User: The target is a c-type cytochrome from Rhodobacterales.

Target sequence: MLRAASLLFVSFAVTPAWATENGLGQGIFNTNCIICHGETGAGDDETPDIRGIPLGALRRALHGFDKMPEFALDDDAVAALHAYLRSLDPES

Starting minibinder sequence: SLKEELKELIEQPPDDDDARTPTIAWDAVQIGEPEFLEILKKAIKKYPEFYKRLAKFIGNKKFIDFVKKALQ

Co-folded model of the target and the binder:
């Protein structure tokens, strides 16, 4: 019995936007940041909105303060995270 | 020293790419020595938009309140 393998739609692999533009940064955000800062980085009453955070402020925050833990991210990871957070900035 | 680093914040425009200014400003507010806070207040008055943005992203009430008070 033949399946009508609808192949048809040759699924060209539709690469998700985060995999082609900010994949590393989005991955770092999803692993380290999203639980506290929300899916969009907007934060809440206890956690700041970090969308569009400048690189210097991000680098300081990643060393930790208050409830914000320290994160051991290398320079390439920090740059990728910064670019992703900038892409989330509603004013960009 | 922290005092000398604070004086440099007045003399040099802040750089958005460098953690130096956020680190120095944060440390001064947490330590809370009056001498440090007076120097930091001068830097905040000189570069108000930078420190307002920094306070927003840091999200710490003590730091936010100090920046607001410095700019009153």
């Amino acid at each position: 019995m033949l399946r009508a393998a609808s192949l048809l739609f040759v699924s060209f692999a539709v690469t998700p936007a985060w995999a082609t533009e900010n994949g590393l940064g989005q991955g770092i955000f999803n692993t380290n940041c999203i639980i506290c800062h929300g899916e969009t980085g907007a934060g809440d009453d206890e956690t700041p909105d970090i969308r569009g955070i400048p690189l210097g402020a991000l680098r300081r925050a990643l060393h930790g303060f208050d409830k914000m833990p320290e994160f051991a991210l290398d320079d390439d990871a920090v740059a990728a995270l910064h670019a992703y957070l900038r892409s989330l900035d509603p004013e960009s | 020293s922290l005092k000398e680093e604070l004086k440099e914040l007045i003399e040099q425009p802040p750089d958005d790419d460098d953690a130096r200014t956020p680190t120095i400003a944060w440390d001064a507010v947490q330590i809370g020595e009056p001498e440090f806070l007076e120097i930091l207040k001068k830097a905040i008055k000189k570069y108000p938009e930078f420190y307002k943005r920094l306070a927003k992203f840091i999200g710490n009430k003590k730091f936010i309140d100090f920046v607001k008070k410095a700019l009153q």

All structures and binding outcomes here are computed predictions, not measurements.

Tell me whether Arg53→Gln in the binder affects how it binds the target.

Expert: It doesn't appear to: predicted binding is about the same. Arginine and glutamine at this position in the binder's fourth helix both only graze target Pro54, so there seems little to lose. The starting design remains the running best.

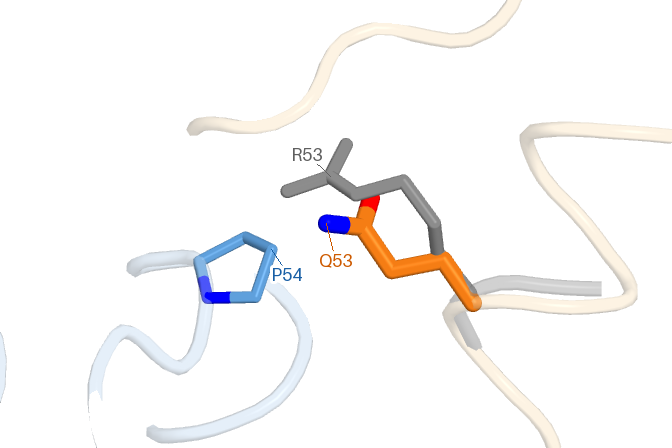
Arg53→Gln beside target Pro54, with the old side chain gray, the new one orange and target residues blue. Throughout, dashed lines are the polar contacts of just the one model drawn; some don't hold up in repeat predictions, and the text doesn't count them.

User: Does Asp16→Glu + Trp26→Tyr favour binding or disfavour it?

Expert: The predictions favour it, and both substitutions enter the running best. In a binder loop, Glu16 still rests on target Pro54 and keeps the backbone hydrogen bond to Gly56, though not the one to Leu55. In the second helix, Tyr26 lies against target Arg60 and Phe65 as tryptophan did, so a smaller aromatic ring seems sufficient. The contacts don't explain the gain, and neither substitution can be credited alone.

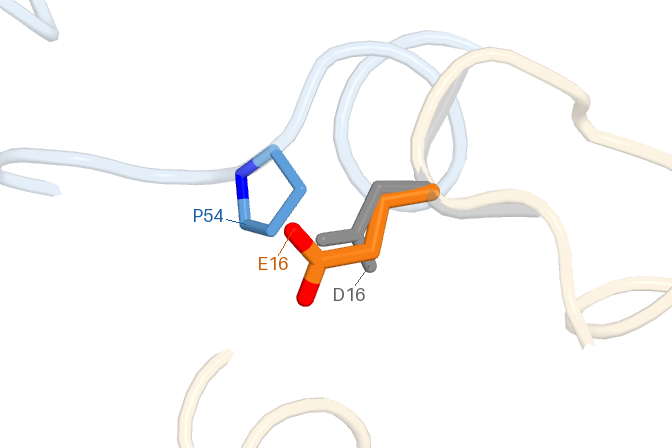
Asp16→Glu beside target Pro54.

User: Does the Asp17→Tyr + Ile58→Lys variant enhance binding?

Expert: No, predicted binding falls sharply, and the running best stands. Binder loop residue Asp17 only skims target Leu55, Gly56 and Arg59, while Ile58 in the fourth helix sits against target Phe65. The variant cannot be placed reliably on the target. Putting a charge into that hydrophobic contact is a plausible cause, though Tyr17 may contribute.

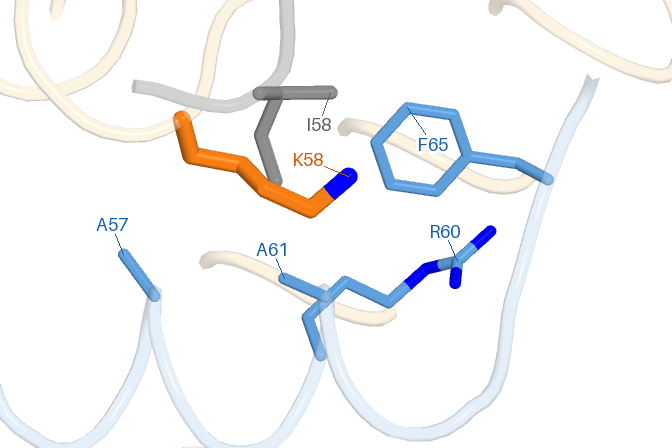
Ile58→Lys with target Ala57, Arg60, Ala61 and Phe65.

User: Would Glu16→Ala + Arg53→Asn + Phe57→Asn leave the binder binding any differently from the running best?

Expert: Yes, far more weakly in the predictions, so the variant is dropped. Before the change, binder Glu16 meets target Pro54, binder Arg53 is peripheral, and Phe57 in the fourth helix covers target Asp49, Ile50, Gly52, Ile53 and Pro54. Afterwards, no dependable bound arrangement emerges. A small polar asparagine probably cannot replace that ring, although its effect isn't isolated.

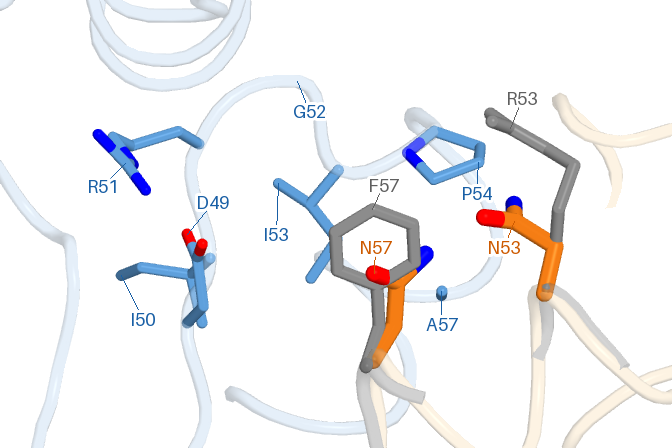
Phe57→Asn and Arg53→Asn, overlaid on the earlier design's pose, with target Asp49 through Pro54 and Ala57.

User: If the Ala19→Met + Phe57→Gln + Gly59→Ser variant were made, would it lose grip on the target?

Expert: Yes, its grip is expected to loosen greatly, and nothing carries forward. Binder Ala19, in the second helix, and Gly59, in a loop, touch the target only lightly, unlike Phe57. The variant's position is too uncertain to read new contacts. Losing the ring is again a suspect, but added bulk at the other positions could also matter.

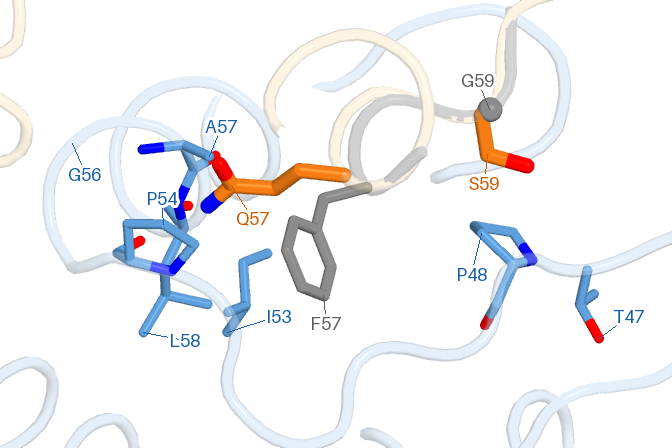
Phe57→Gln and Gly59→Ser, overlaid on the earlier design's pose, with target residues including Pro48, Ile53 and Pro54.

User: Does Asp17→Ser + Tyr26→Arg + Leu54→Ile make the association less stable?

Expert: Yes, the modelled association becomes much less stable, so the running best is unchanged. Binder Tyr26 leans on target Arg60 and Phe65, and Leu54 in the fourth helix on target Ala57, whereas the variant finds no convincing fit. An arginine facing target Arg60 could trade ring packing for charge repulsion, though the three substitutions can't be separated.

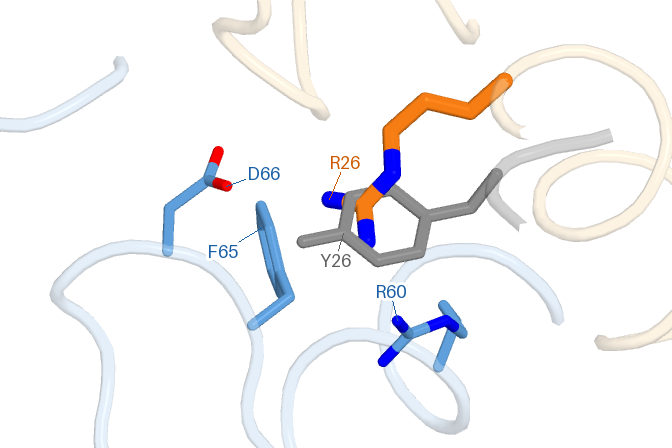
Tyr26→Arg with target Arg60, Phe65 and Asp66.

User: Tell me whether Asn60→Gln affects binding.

Expert: It seems to: predicted binding improves, and Gln60 joins the running best. Asparagine in this binder loop hydrogen-bonds to target Asp66. Glutamine keeps that bond and also packs against Asp66, suggesting that its extra methylene gives the same neutral amide a more comfortable reach.

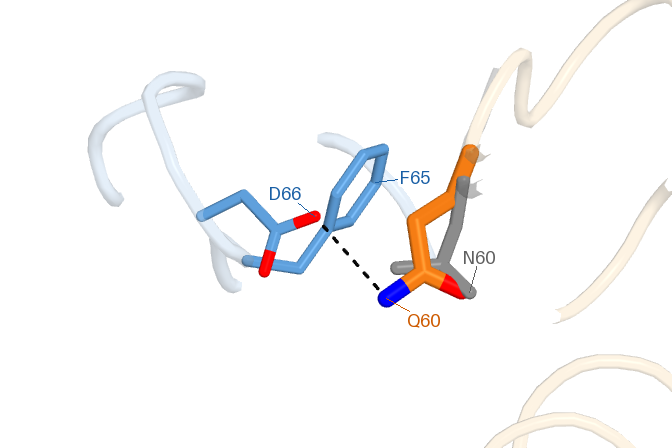
Asn60→Gln with target Phe65 and Asp66.

User: Does Glu16→Asp + Ala19→Asp + Ile58→Gln favour binding or disfavour it?

Expert: It strongly disfavours predicted binding and is set aside. Binder Asp16 keeps glutamate's contacts, and Asp19 adds target Gly56 and Arg60 to alanine's contact with Arg59. However, binder Gln58 only brushes target Phe65, where isoleucine sat snugly. Binder Leu54 also leaves target Ala57, and binder Gln60 loses its hydrogen bond. Lost hydrophobic packing at position 58 may be responsible, but it isn't tested alone.

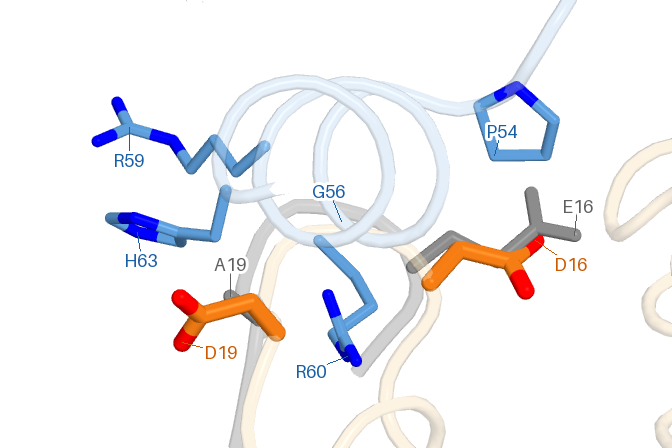
Glu16→Asp and Ala19→Asp with target Pro54, Gly56, Arg59, Arg60 and His63.

User: Does the Glu16→Leu variant enhance binding?

Expert: No, it greatly reduces computed binding, so Glu16 stays. Leucine keeps both the packing against target Pro54 and the backbone bond to Gly56, so the contacts don't explain the loss. This binder loop may prefer a polar or acidic side chain.

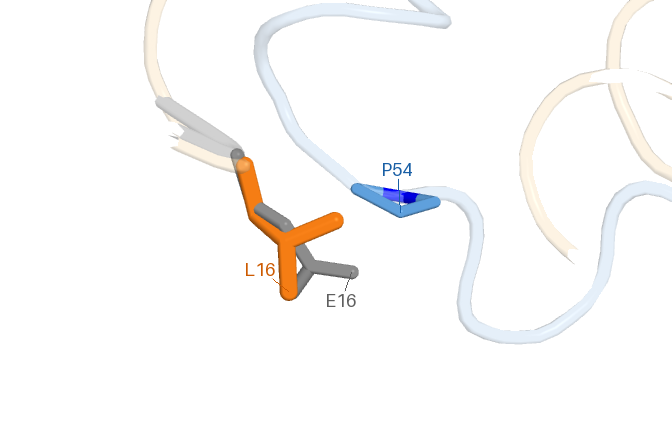
Glu16→Leu beside target Pro54.

User: Would Gln60→Lys bind any differently from the running best?

Expert: Yes, it is predicted to bind far more weakly, and Gln60 is retained. Lysine replaces glutamine's hydrogen bond and packing at target Asp66 with a salt bridge, while binder Leu54 loses contact with target Ala57. The charge pair apparently fails to make up for the lost packing.

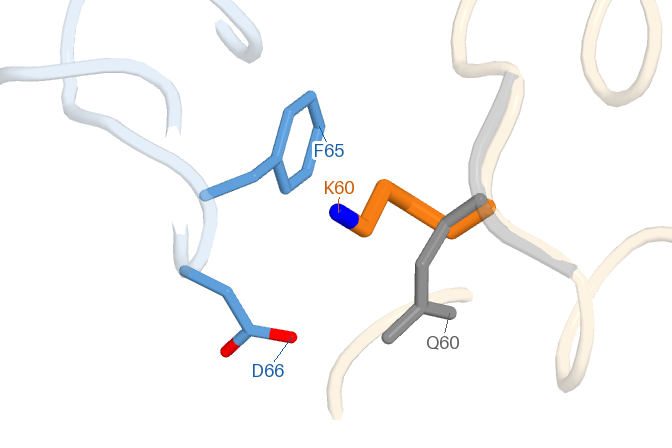
Gln60→Lys with target Phe65 and Asp66.

User: If Glu16→Leu + Asp17→Phe were made, would the binder lose grip?

Expert: Yes, its modelled grip loosens severely, and neither substitution is kept. The two acidic binder residues sit by target Pro54 through Gly56; with hydrophobic replacements, no trustworthy placement emerges. Leu16 is already damaging alone, so Phe17's share is unknown.

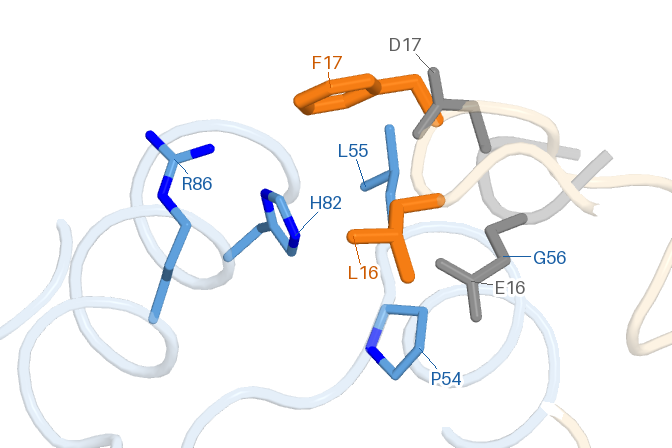
Glu16→Leu and Asp17→Phe with target Pro54, Leu55, Gly56, His82 and Arg86.

User: Does Arg53→Trp make the association less stable?

Expert: Yes, predicted stability drops steeply, so Arg53 remains. Tryptophan presses against target Pro54, which arginine hardly reaches, but neighbouring binder Leu54 comes off target Ala57. The bulky ring may gain its contact by shifting the fourth helix out of a better fit.

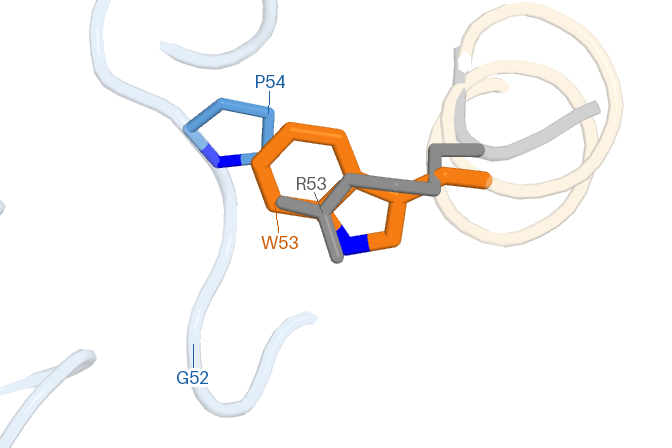
Arg53→Trp with target Gly52 and Pro54.

User: Tell me whether Ala19→Asp + Tyr26→Phe + Ile58→Leu affects binding.

Expert: It seems to: computed binding improves, and all three enter the running best. Binder Asp19 adds target Gly56 to its contact with Arg59, whose charge it complements. Binder Phe26 holds target Arg60 and Phe65 without tyrosine's hydroxyl, and binder Leu58 reaches target Ala61 as well as Phe65. Elsewhere, binder Pro22 gains packing against target Gly56, and binder Asp27 forms a salt bridge with target Arg60. Both helices may be seated better, but the credit belongs to the combination.

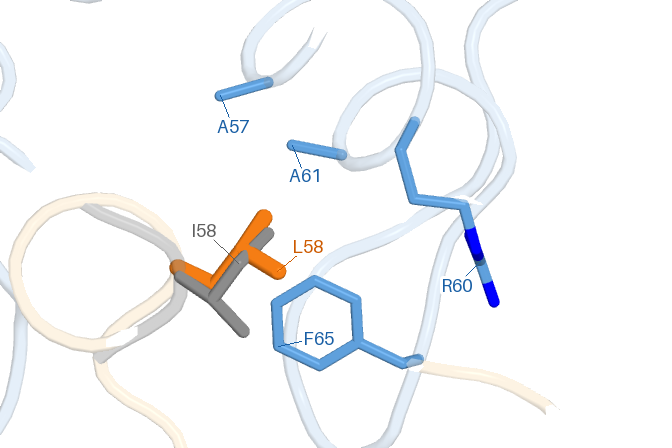
Ile58→Leu with target Ala57, Arg60, Ala61 and Phe65.

User: Does Glu16→Arg + Gln60→Leu favour binding or disfavour it?

Expert: The predictions heavily disfavour it, so the running best holds. Binder Arg16 leaves target Pro54 and Gly56 for a hydrogen bond to the Gly52 backbone and a salt bridge with Asp89, but comes close to the target's positively charged Arg86. Binder Leu60 lies against target Phe65 and Asp66 without glutamine's hydrogen bond, and binder Leu58 shifts from target Phe65 to Ala57. Repulsion and lost anchoring could both contribute.

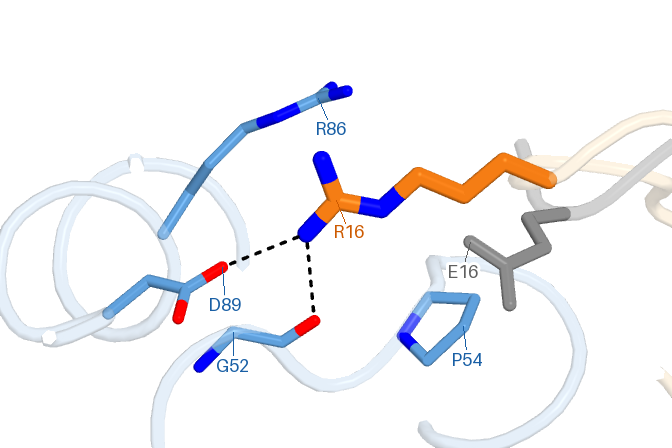
Glu16→Arg, with the old binder overlaid on the new pose, beside target Gly52, Pro54, Arg86 and Asp89.

User: Does the Phe57→Tyr + Gln60→Gly variant enhance binding?

Expert: No, binding is predicted to be much weaker, and the variant is discarded. Binder Tyr57 covers the same target residues as phenylalanine, and binder Leu58 gains contact with target Arg60. Glycine, however, gives up the hydrogen bond to target Asp66 and scarcely meets Phe65. That loss is a likely cause, though a cost from tyrosine's hydroxyl can't be excluded.

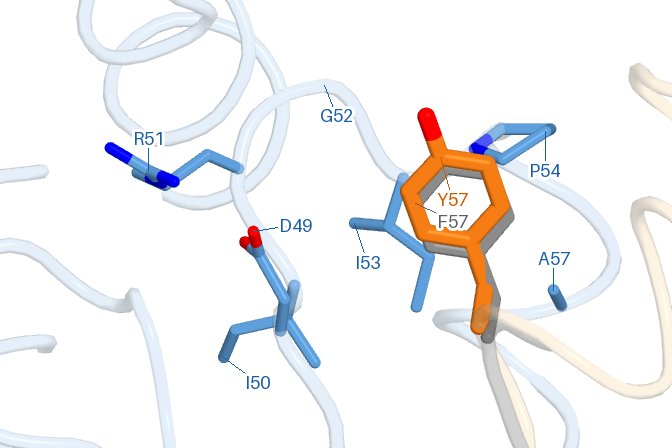
Phe57→Tyr with target Asp49 through Pro54 and Ala57.

User: Would Thr23→Ala + Asp27→Glu + Arg53→Leu bind any differently from the running best?

Expert: Yes, it is expected to bind much more weakly, so none is adopted. In the binder's second helix, Ala23 loses most of threonine's contact with target Arg60, Glu27 fails to keep the salt bridge, and Pro22 leaves target Gly56. Binder Leu53 stays peripheral, like arginine. The hold on target Arg60 may depend on side-chain length as well as charge.

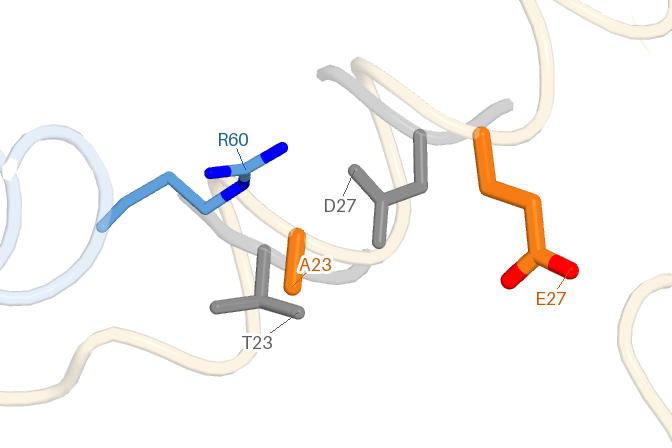
Thr23→Ala and Asp27→Glu beside target Arg60.

User: Which design is best overall?

Expert: The one carrying Asp16→Glu + Ala19→Asp + Trp26→Phe + Ile58→Leu + Asn60→Gln relative to the start. Its predicted binding is far better, and its interface is modelled with confidence.

Final sequence: SLKEELKELIEQPPDEDDDRTPTIAFDAVQIGEPEFLEILKKAIKKYPEFYKRLAKFLGQKKFIDFVKKALQ

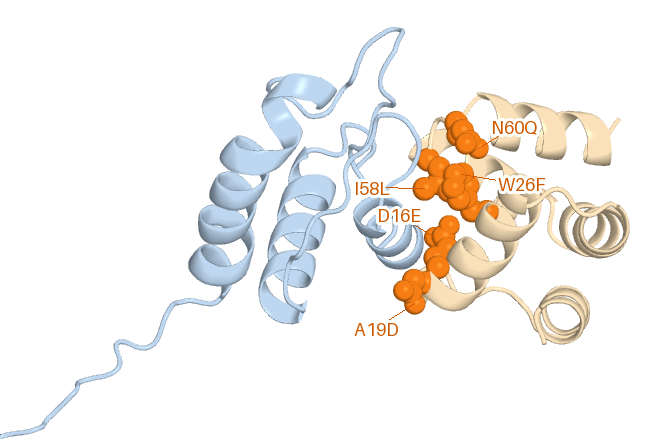
The final complex, with the target pale blue, the binder pale orange and side chains that differ from the start as orange spheres.

User: What does this target want from a binder?

Expert: The predictions favour a hydrophobic centre: binder Phe57 over target Ile50 and Gly52 through Pro54, Leu54 on target Ala57, Leu58 on target Ala61 and Phe65, and an aromatic ring at position 26 against target Arg60 and Phe65.

Around it, they favour polar binder residues of suitable length: Glu16 by target Pro54 and Gly56, Asp19 by target Arg59, Thr23 and Asp27 at target Arg60, and a neutral Gln60 hydrogen-bonded to target Asp66.

In the binder, they argue directly against Leu16, Trp53 and Lys60. On less certain evidence from combined substitutions, they also discourage polar residues at 57 or 58, arginine at 16 or 26, and removing the hydrogen bond at 60. A new contact or salt bridge seems a poor trade when it disturbs existing packing.